Engineer: The target is glutathione S-transferase: MTELLHLTEPGLWEAALAAGVYEGSTRGRTLAEEGFIHCSLPEQLEAVAALVYGDHPGPLVVLVIDTELVDVPIRYEAPAPGAPEYPHLYGPLPTSAVVEVRPWAAA

The starting nanobody is: EVQVVESGGGLVQPGGSLRLSCAASGFTFNERVKHMGWYRQAPGNQHERVAIILGDGKKKYPDSVKGRFTISRDNAKNTGYLQMNSLKSEDTAVYYCATVVPTEDYFFRRYWGQGTQVTVSS

Folding the sequences together gives this model.
């Protein structure tokens, strides 16, 4: 069972629930702007949270995504040569592919 | 208090059948359940999902069990089921029920049962 994680703001997730799809990508950027949704493997989430949201004053949520319920391409891509690869969803994330939503509990 | 409890596991010969049950309390299956799924884990392996029924009633199965396993739920009994037919030794595992339920606001919680052992052996 392969699950991916996505860290996002509660307001974006609430809007996605109403629409049936999530179209955010990363902090301050949409799927349309980026071309894909930035995701993390479970072991990558803490580093992404620190890097992207370290100065974020408000609450965050973690979306747990079941890749077998995702109907768009998933590619593992590095942001730079020598950097780790991260999973990217090339299209909208249906809310039905999300199997858990929990508060982010930063250290 | 939301809880799910599996039952119906046991020892069965290859080619046999079992029906697993997932009894829920603290919520009603016919209300805001997003998903109910069956998962299994053999020793030394990762969890594998073997069936899921989505909030809209759509059912999905991996190729390893498709045509042999059927997920369902009976809202009047507040119980989900996994009918397992044509069992093989490879199906030997602990089987877990998991239910995704919206809680307050926008959170989803996934509630797991404790598991029930299924052993397929001659």
């Amino acid at each position: 069972m392969t699950e991916l994680l996505h860290l996002t703001e509660p307001g974006l997730w609430e809007a996605a629930l109403a629409a049936g799809v999530y179209e955010g990508s990363t902090r301050g950027r949409t799927l349309a702007e980026e071309g894909f949704i930035h995701c993390s493997l479970p072991e990558q989430l803490e580093a992404v949270a620190a890097l992207v949201y370290g100065d974020h004053p408000g609450p965050l949520v973690v979306l747990v995504i079941d890749t077998e319920l995702v109907d768009v391409p998933i590619r593992y891509e590095a942001p730079a040569p020598g950097a780790p690869e991260y999973p990217h969803l090339y299209g909208p994330l249906p809310t039905s592919a999300v199997v858990e939503v929990r508060p982010w509990a930063a250290a | 208090e939301v809880q799910v409890v599996e039952s119906g596991g046991g020892l069965v010969q290859p080619g046999g059948s079992l029906r697993l049950s997932c009894a829920a309390s603290g919520f009603t299956f016919n209300e805001r359940v997003k998903h109910m799924g069956w998962y299994r884990q053999a020793p030394g392996n990762q969890h594998e999902r073997v069936a899921i029924i989505l909030g809209d009633g759509k059912k999905k199965y991996p190729d390893s069990v498709k045509g042999r396993f059927t997920i369902s739920r009976d809202n009047a009994k507040n119980t989900g089921y996994l009918q397992m037919n044509s069992l093989k030794s490879e199906d030997t595992a602990v089987y877990y029920c998991a239910t995704v339920v919206p809680t307050e606001d926008y959170f989803f919680r996934r509630y797991w049962g404790q598991g029930t052992q299924v052993t397929v052996s001659s």

Analyst: All structures and binding effects here are computed rather than measured, and may be mistaken.

Engineer: Numbering each chain sequentially, the binder's CDR3 Arg110 forms salt bridges with target Glu3 and Glu100 and rests against Val99. True or false: R110H would cost some binding.

Analyst: True, predicted binding falls sharply. The variant has no reliable pose. Histidine is shorter and mostly uncharged, so it probably cannot bridge the two glutamates.

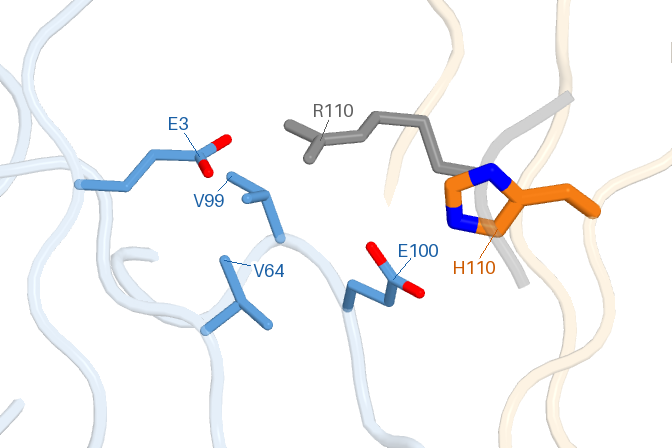
R110H, with the old side chain gray, the new one orange, and target Glu3, Val64, Val99 and Glu100 blue. In every panel, a dashed line is a polar contact in that particular model; the text counts only contacts that most of the models share.

Engineer: Binder Lys60 in CDR2 grazes target Leu69. Binder Phe108 in CDR3 contacts target Trp13, Leu17, Glu100 and Val101, pairing backbones with the last. Do K60W, F108S and R110L together strengthen or weaken the complex?

Analyst: They weaken the modelled complex greatly. No clear arrangement emerges. Losing the arginine's salt bridges could explain that, but the mutations' effects are entangled.

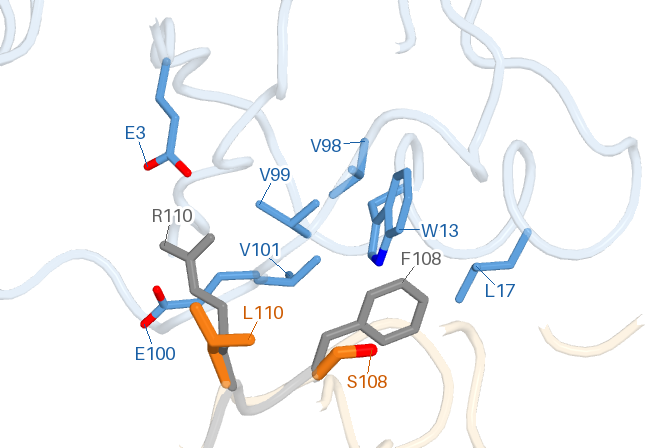
F108S and R110L overlaid on the parent's pose, near target Glu3, Trp13, Glu100 and Val101.

Engineer: The binder's CDR3 Tyr106 lies against target Pro10, Trp13, Glu14 and Val61, with a backbone hydrogen bond to Trp13. Rate Y106A: helps, hurts, or neutral?

Analyst: It hurts predicted binding. The placement becomes uncertain, perhaps because a lone methyl group offers this patch little contact and nothing polar.

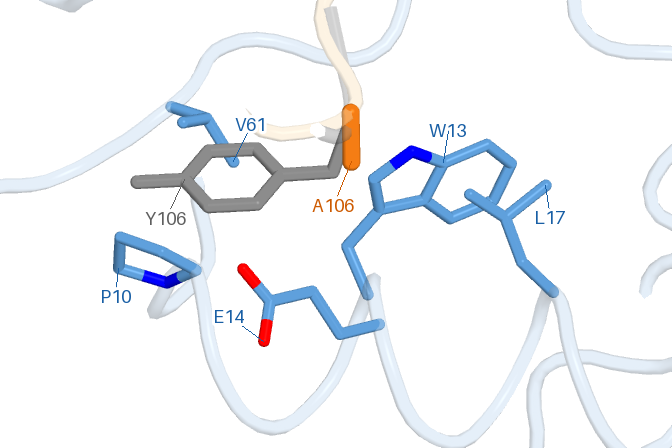
Y106A beside target Pro10, Trp13, Glu14 and Val61.

Engineer: Binder Phe107, also in CDR3, covers target Val101, Arg102 and Pro103. Suppose F107R, F108M and R110S go in together. What happens to binding?

Analyst: Predicted binding decreases steeply, with no dependable pose. The salt bridges cannot survive serine, and target Arg102 might repel the new arginine, though neither cause is isolated.

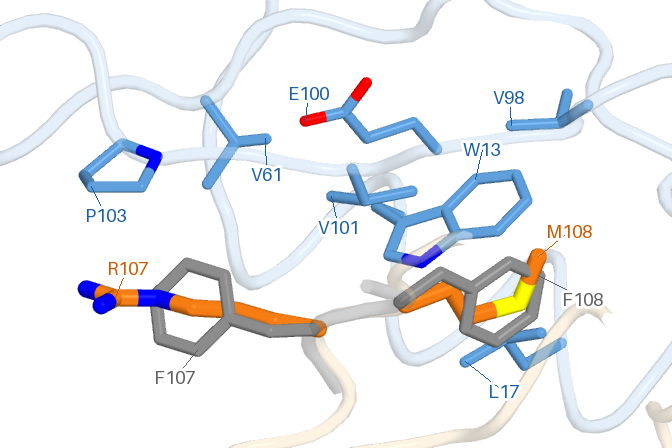
F107R and F108M near target Trp13, Val101 and Pro103.

Engineer: The binder's CDR3 Val100 meets target Val99. How would V100F change the interaction?

Analyst: It is predicted to weaken it severely. The new contacts are unresolved, but a phenyl ring may be too bulky where two valines meet.

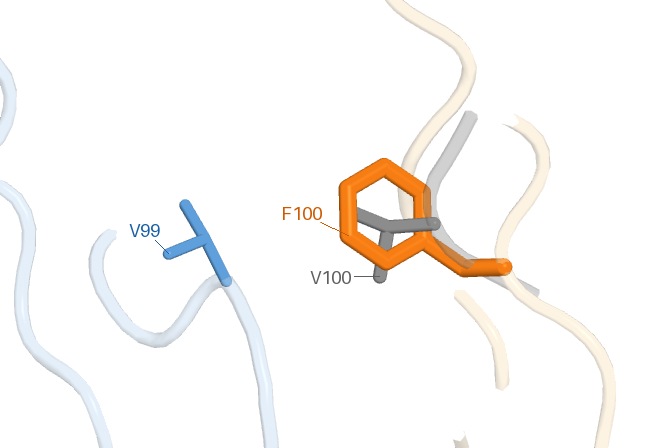
V100F beside target Val99.

Engineer: Which direction does binding move with R110W, replacing the arginine that bridges the target's glutamates?

Analyst: Far downward, in the prediction. The binder finds no convincing position, and aromatic bulk seems a poor substitute for positive charge.

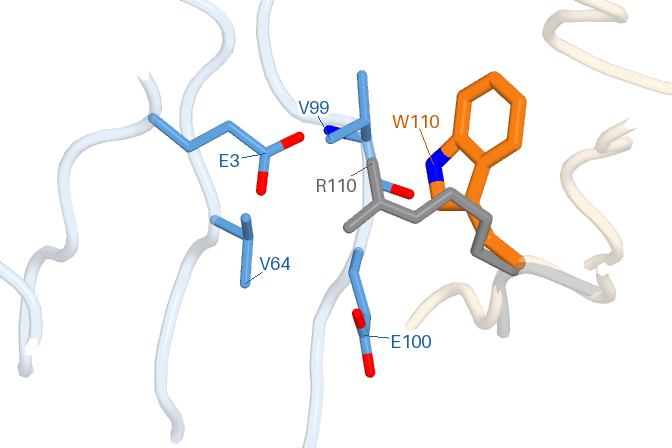
R110W overlaid on the parent's pose, near target Glu3, Val99 and Glu100.

Engineer: The binder's CDR1 His35 touches target Ser96 and Val99 and hydrogen-bonds to that serine's backbone. True or false: H35Y, K60H and R110M together would cost binding.

Analyst: True, a large loss is predicted, and the pose is unsettled. Methionine is long and flexible but uncharged, which may account for the loss whatever the other mutations do.

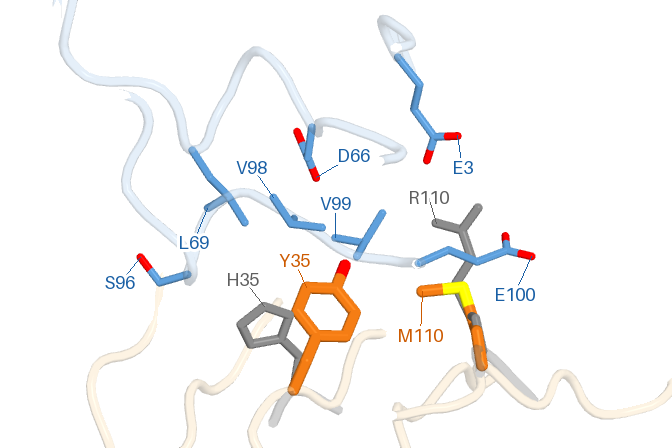
H35Y and R110M overlaid on the parent's pose, near target Glu3, Ser96, Val99 and Glu100.

Engineer: Y106R, F107Y and R110H alter the contacts with the target's Trp13 helix, Val101 strand and glutamate pair. Do they strengthen or weaken the complex?

Analyst: They weaken it markedly in the model, leaving no trustworthy contacts. R110H does similar damage alone, so this says little about its companions.

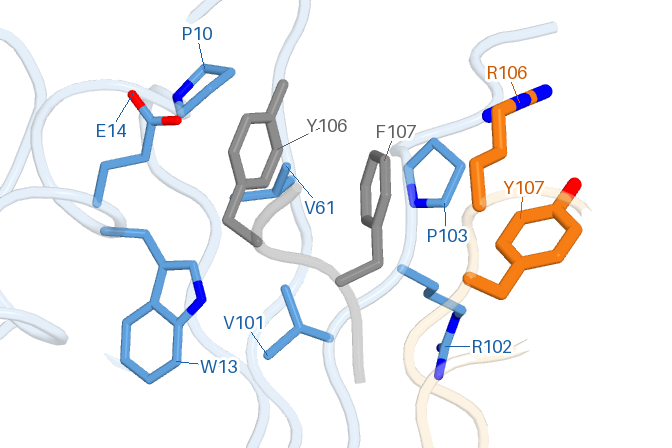
Y106R and F107Y overlaid on the parent's pose, near target Trp13, Glu14, Val101 and Pro103.

Engineer: Rate F108S alone, removing the ring that sits against target Trp13 and Leu17: helps, hurts, or neutral?

Analyst: About neutral for predicted binding, so the parent sequence stays unchanged. Binder Ser108 keeps the backbone pairing with target Val101 and adds a side-chain hydrogen bond to that backbone, possibly offsetting the lost packing. That suggests the loss in the earlier variant containing F108S comes from elsewhere, most plausibly R110L.

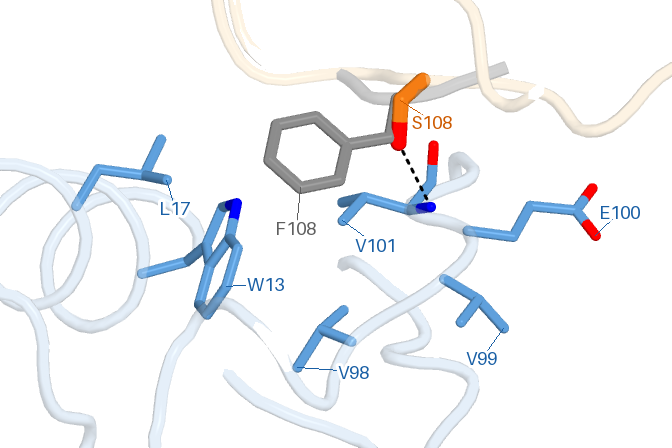
F108S near target Trp13, Leu17, Glu100 and Val101.

Engineer: The binder's CDR1 Lys34 has no lasting target contact, while its His35 and Tyr106 touch target Ser96 and Trp13, respectively. What happens with K34F, H35S and Y106G?

Analyst: Expected binding decreases greatly, and no firm pose appears. Trimming both contacting side chains while glycine loosens the loop could be responsible, but their shares are unknown.

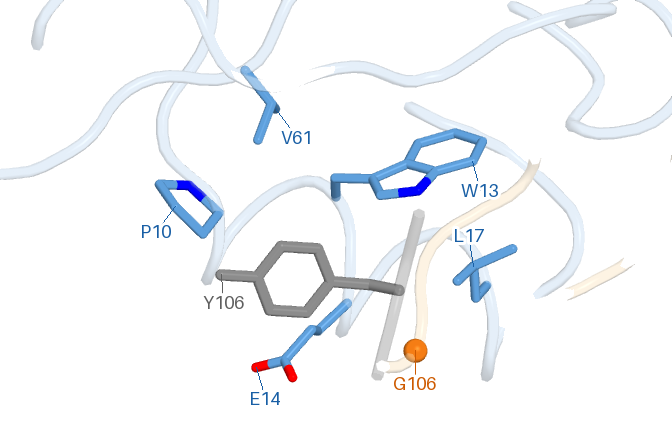
Y106G overlaid on the parent's pose, near target Pro10, Trp13 and Glu14.

Engineer: How would R110T, at the salt bridges to target Glu3 and Glu100, change the interaction?

Analyst: It would weaken the predicted interaction drastically. The geometry is uncertain, but a short, neutral hydroxyl side chain presumably lacks both the reach and the charge.

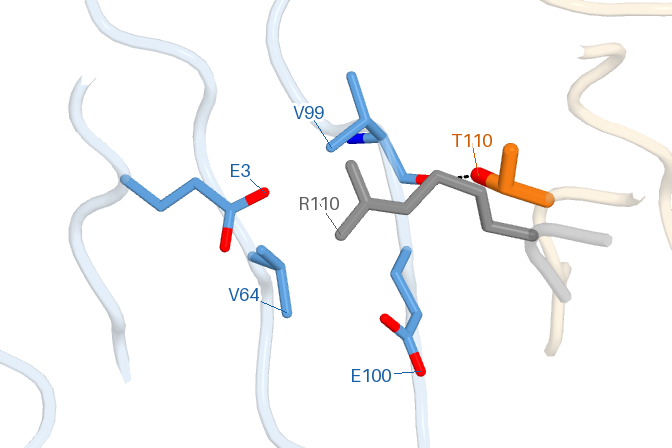
R110T near target Glu3, Val99 and Glu100.

Engineer: H35W, F108V and R110S replace residues touching target Ser96, Val101 and the glutamates, respectively. Which way does binding move?

Analyst: Steeply downward, as computed, with no credible placement. Like every variant so far without binder Arg110, it probably suffers from the missing salt bridges, though the other mutations may contribute.

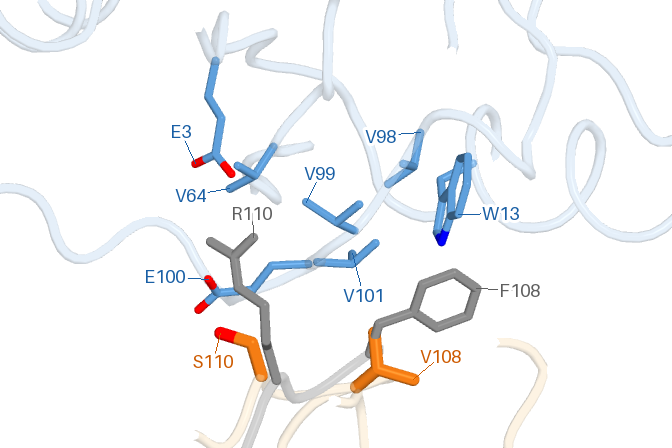
F108V and R110S overlaid on the parent's pose, near target Glu3, Trp13, Glu100 and Val101.

Engineer: True or false: Y106N, removing the ring against target Pro10, Trp13, Glu14 and Val61, would cost binding.

Analyst: False; predicted binding gains greatly, and this variant becomes the parent sequence. Binder Asn106 keeps the backbone hydrogen bond to target Trp13 and now leans on Leu17. Since alanine fares worse than tyrosine, shrinking alone seems insufficient. A compact polar amide may suit this helix surface, though the contacts don't explain so large a gain.

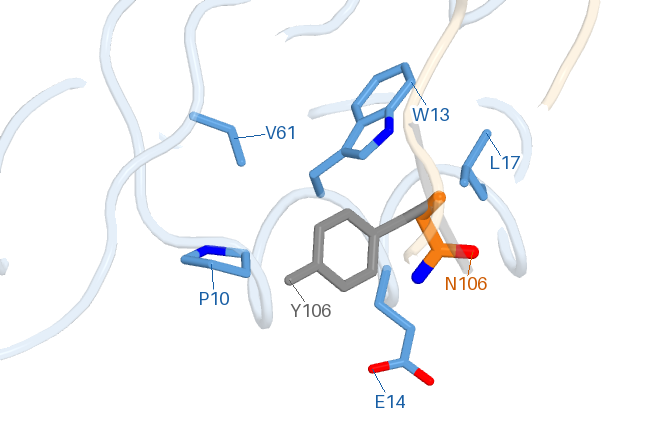
Y106N beside target Pro10, Trp13, Glu14 and Leu17.

Engineer: In this parent, the binder's CDR2 Leu54 skims target Leu69 and Ser96. Binder Val100 still meets target Val99, and binder Phe108 now also reaches target Val98. Do L54F, V100W and F108Y strengthen or weaken the complex?

Analyst: They weaken the predicted complex severely, so none is kept. No pose is convincing. Crowding by tryptophan would agree with V100F, but this variant doesn't isolate it.

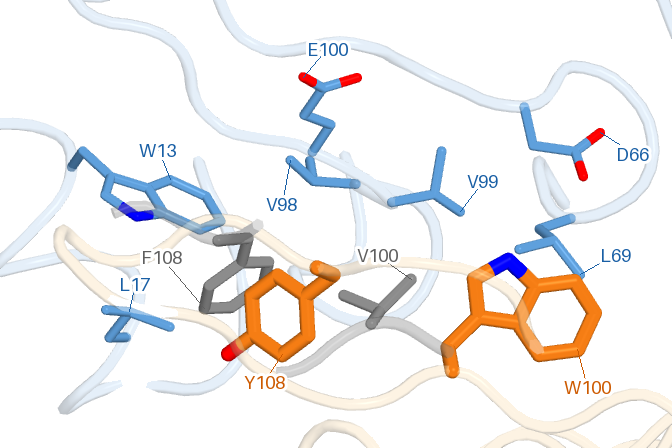
V100W and F108Y near target Trp13, Leu17, Val98 and Val99.

Engineer: The binder's CDR3 Asp105 makes no persistent contact, while its Phe107 and Phe108 line the target's Val101 strand. Rate D105G, F107L and F108L together.

Analyst: They help predicted binding, and all join Y106N in the parent sequence. Binder Gly105 also lacks a steady contact. Binder Leu107 retains target Val101, Arg102 and Pro103 but leaves Val61. Binder Leu108 retains target Val98, Glu100, Val101 and the backbone pairing but leaves Trp13 and Leu17. Elsewhere, binder Arg49 and Arg110 lose their packing against target Leu69 and Val99, respectively.

These contacts don't explain the gain. Leucines may fit the strand more easily, or glycine may relax the loop, but no single mutation can take the credit.

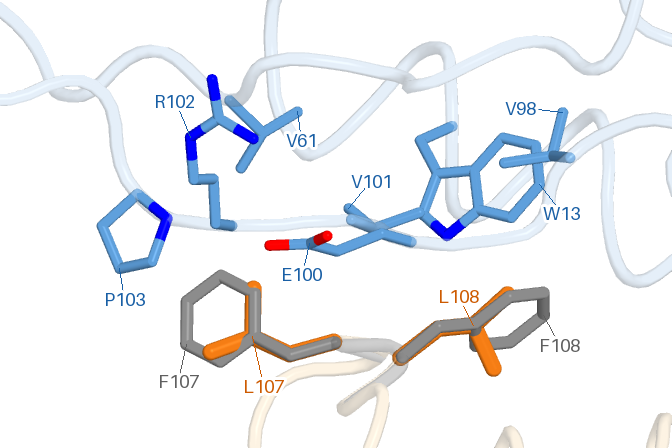
F107L and F108L along target Val98, Glu100, Val101, Arg102 and Pro103.

Engineer: What happens with L54F alone, where the leucine only brushes target Leu69 and Ser96?

Analyst: Predicted binding stays about level, so the parent sequence keeps leucine. The ring settles against both residues. Binder His35 and Arg49 regain target Val99 and Leu69, respectively, and binder Gln46 hydrogen-bonds to the backbone of target Met1. However, binder His35 loses target Ser96 and binder Lys60 loses target Leu69, so the changes may cancel.

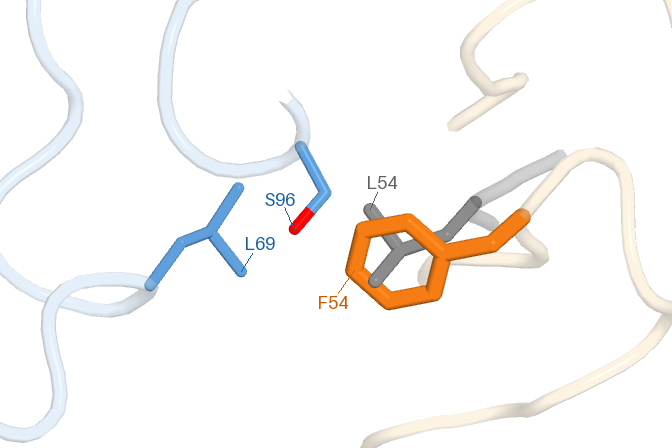
L54F beside target Leu69 and Ser96.

Engineer: Which design is best overall?

Analyst: The one carrying D105G, Y106N, F107L and F108L. It is predicted to bind far better than the start, with moderate confidence in its interface: EVQVVESGGGLVQPGGSLRLSCAASGFTFNERVKHMGWYRQAPGNQHERVAIILGDGKKKYPDSVKGRFTISRDNAKNTGYLQMNSLKSEDTAVYYCATVVPTEGNLLRRYWGQGTQVTVSS

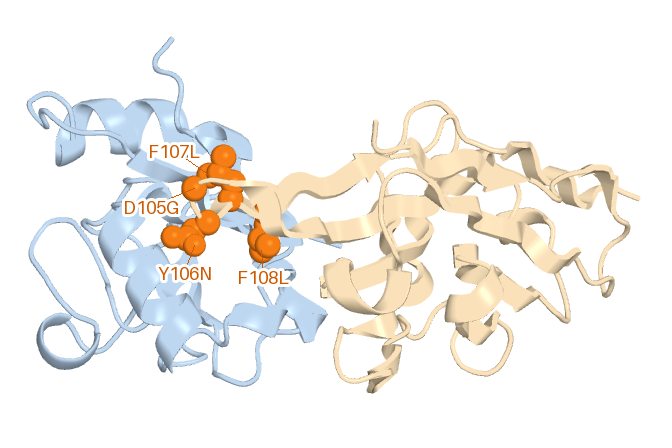
The final complex, with the target pale blue, the binder pale orange, and D105G, Y106N, F107L and F108L as orange spheres.

Engineer: What does this target want from a binder?

Analyst: The predictions favor a CDR3 running along the target's Val101 strand, with binder Arg110 bridging target Glu3 and Glu100. On the binder, they favor a small hydrophobic residue at 100, asparagine at 106, and leucines at 107 and 108 in combination with Gly105. Position 108 also tolerates serine, so its backbone pairing may matter more than a ring.

In support, binder His35 holds target Ser96, framework Tyr39 meets target Met1, and framework Arg49 forms salt bridges with target Asp66 and Glu68, although no variant isolates these roles. The predictions argue against replacing the binder's Arg110, putting a bulky aromatic at 100, or cutting 106 down to alanine.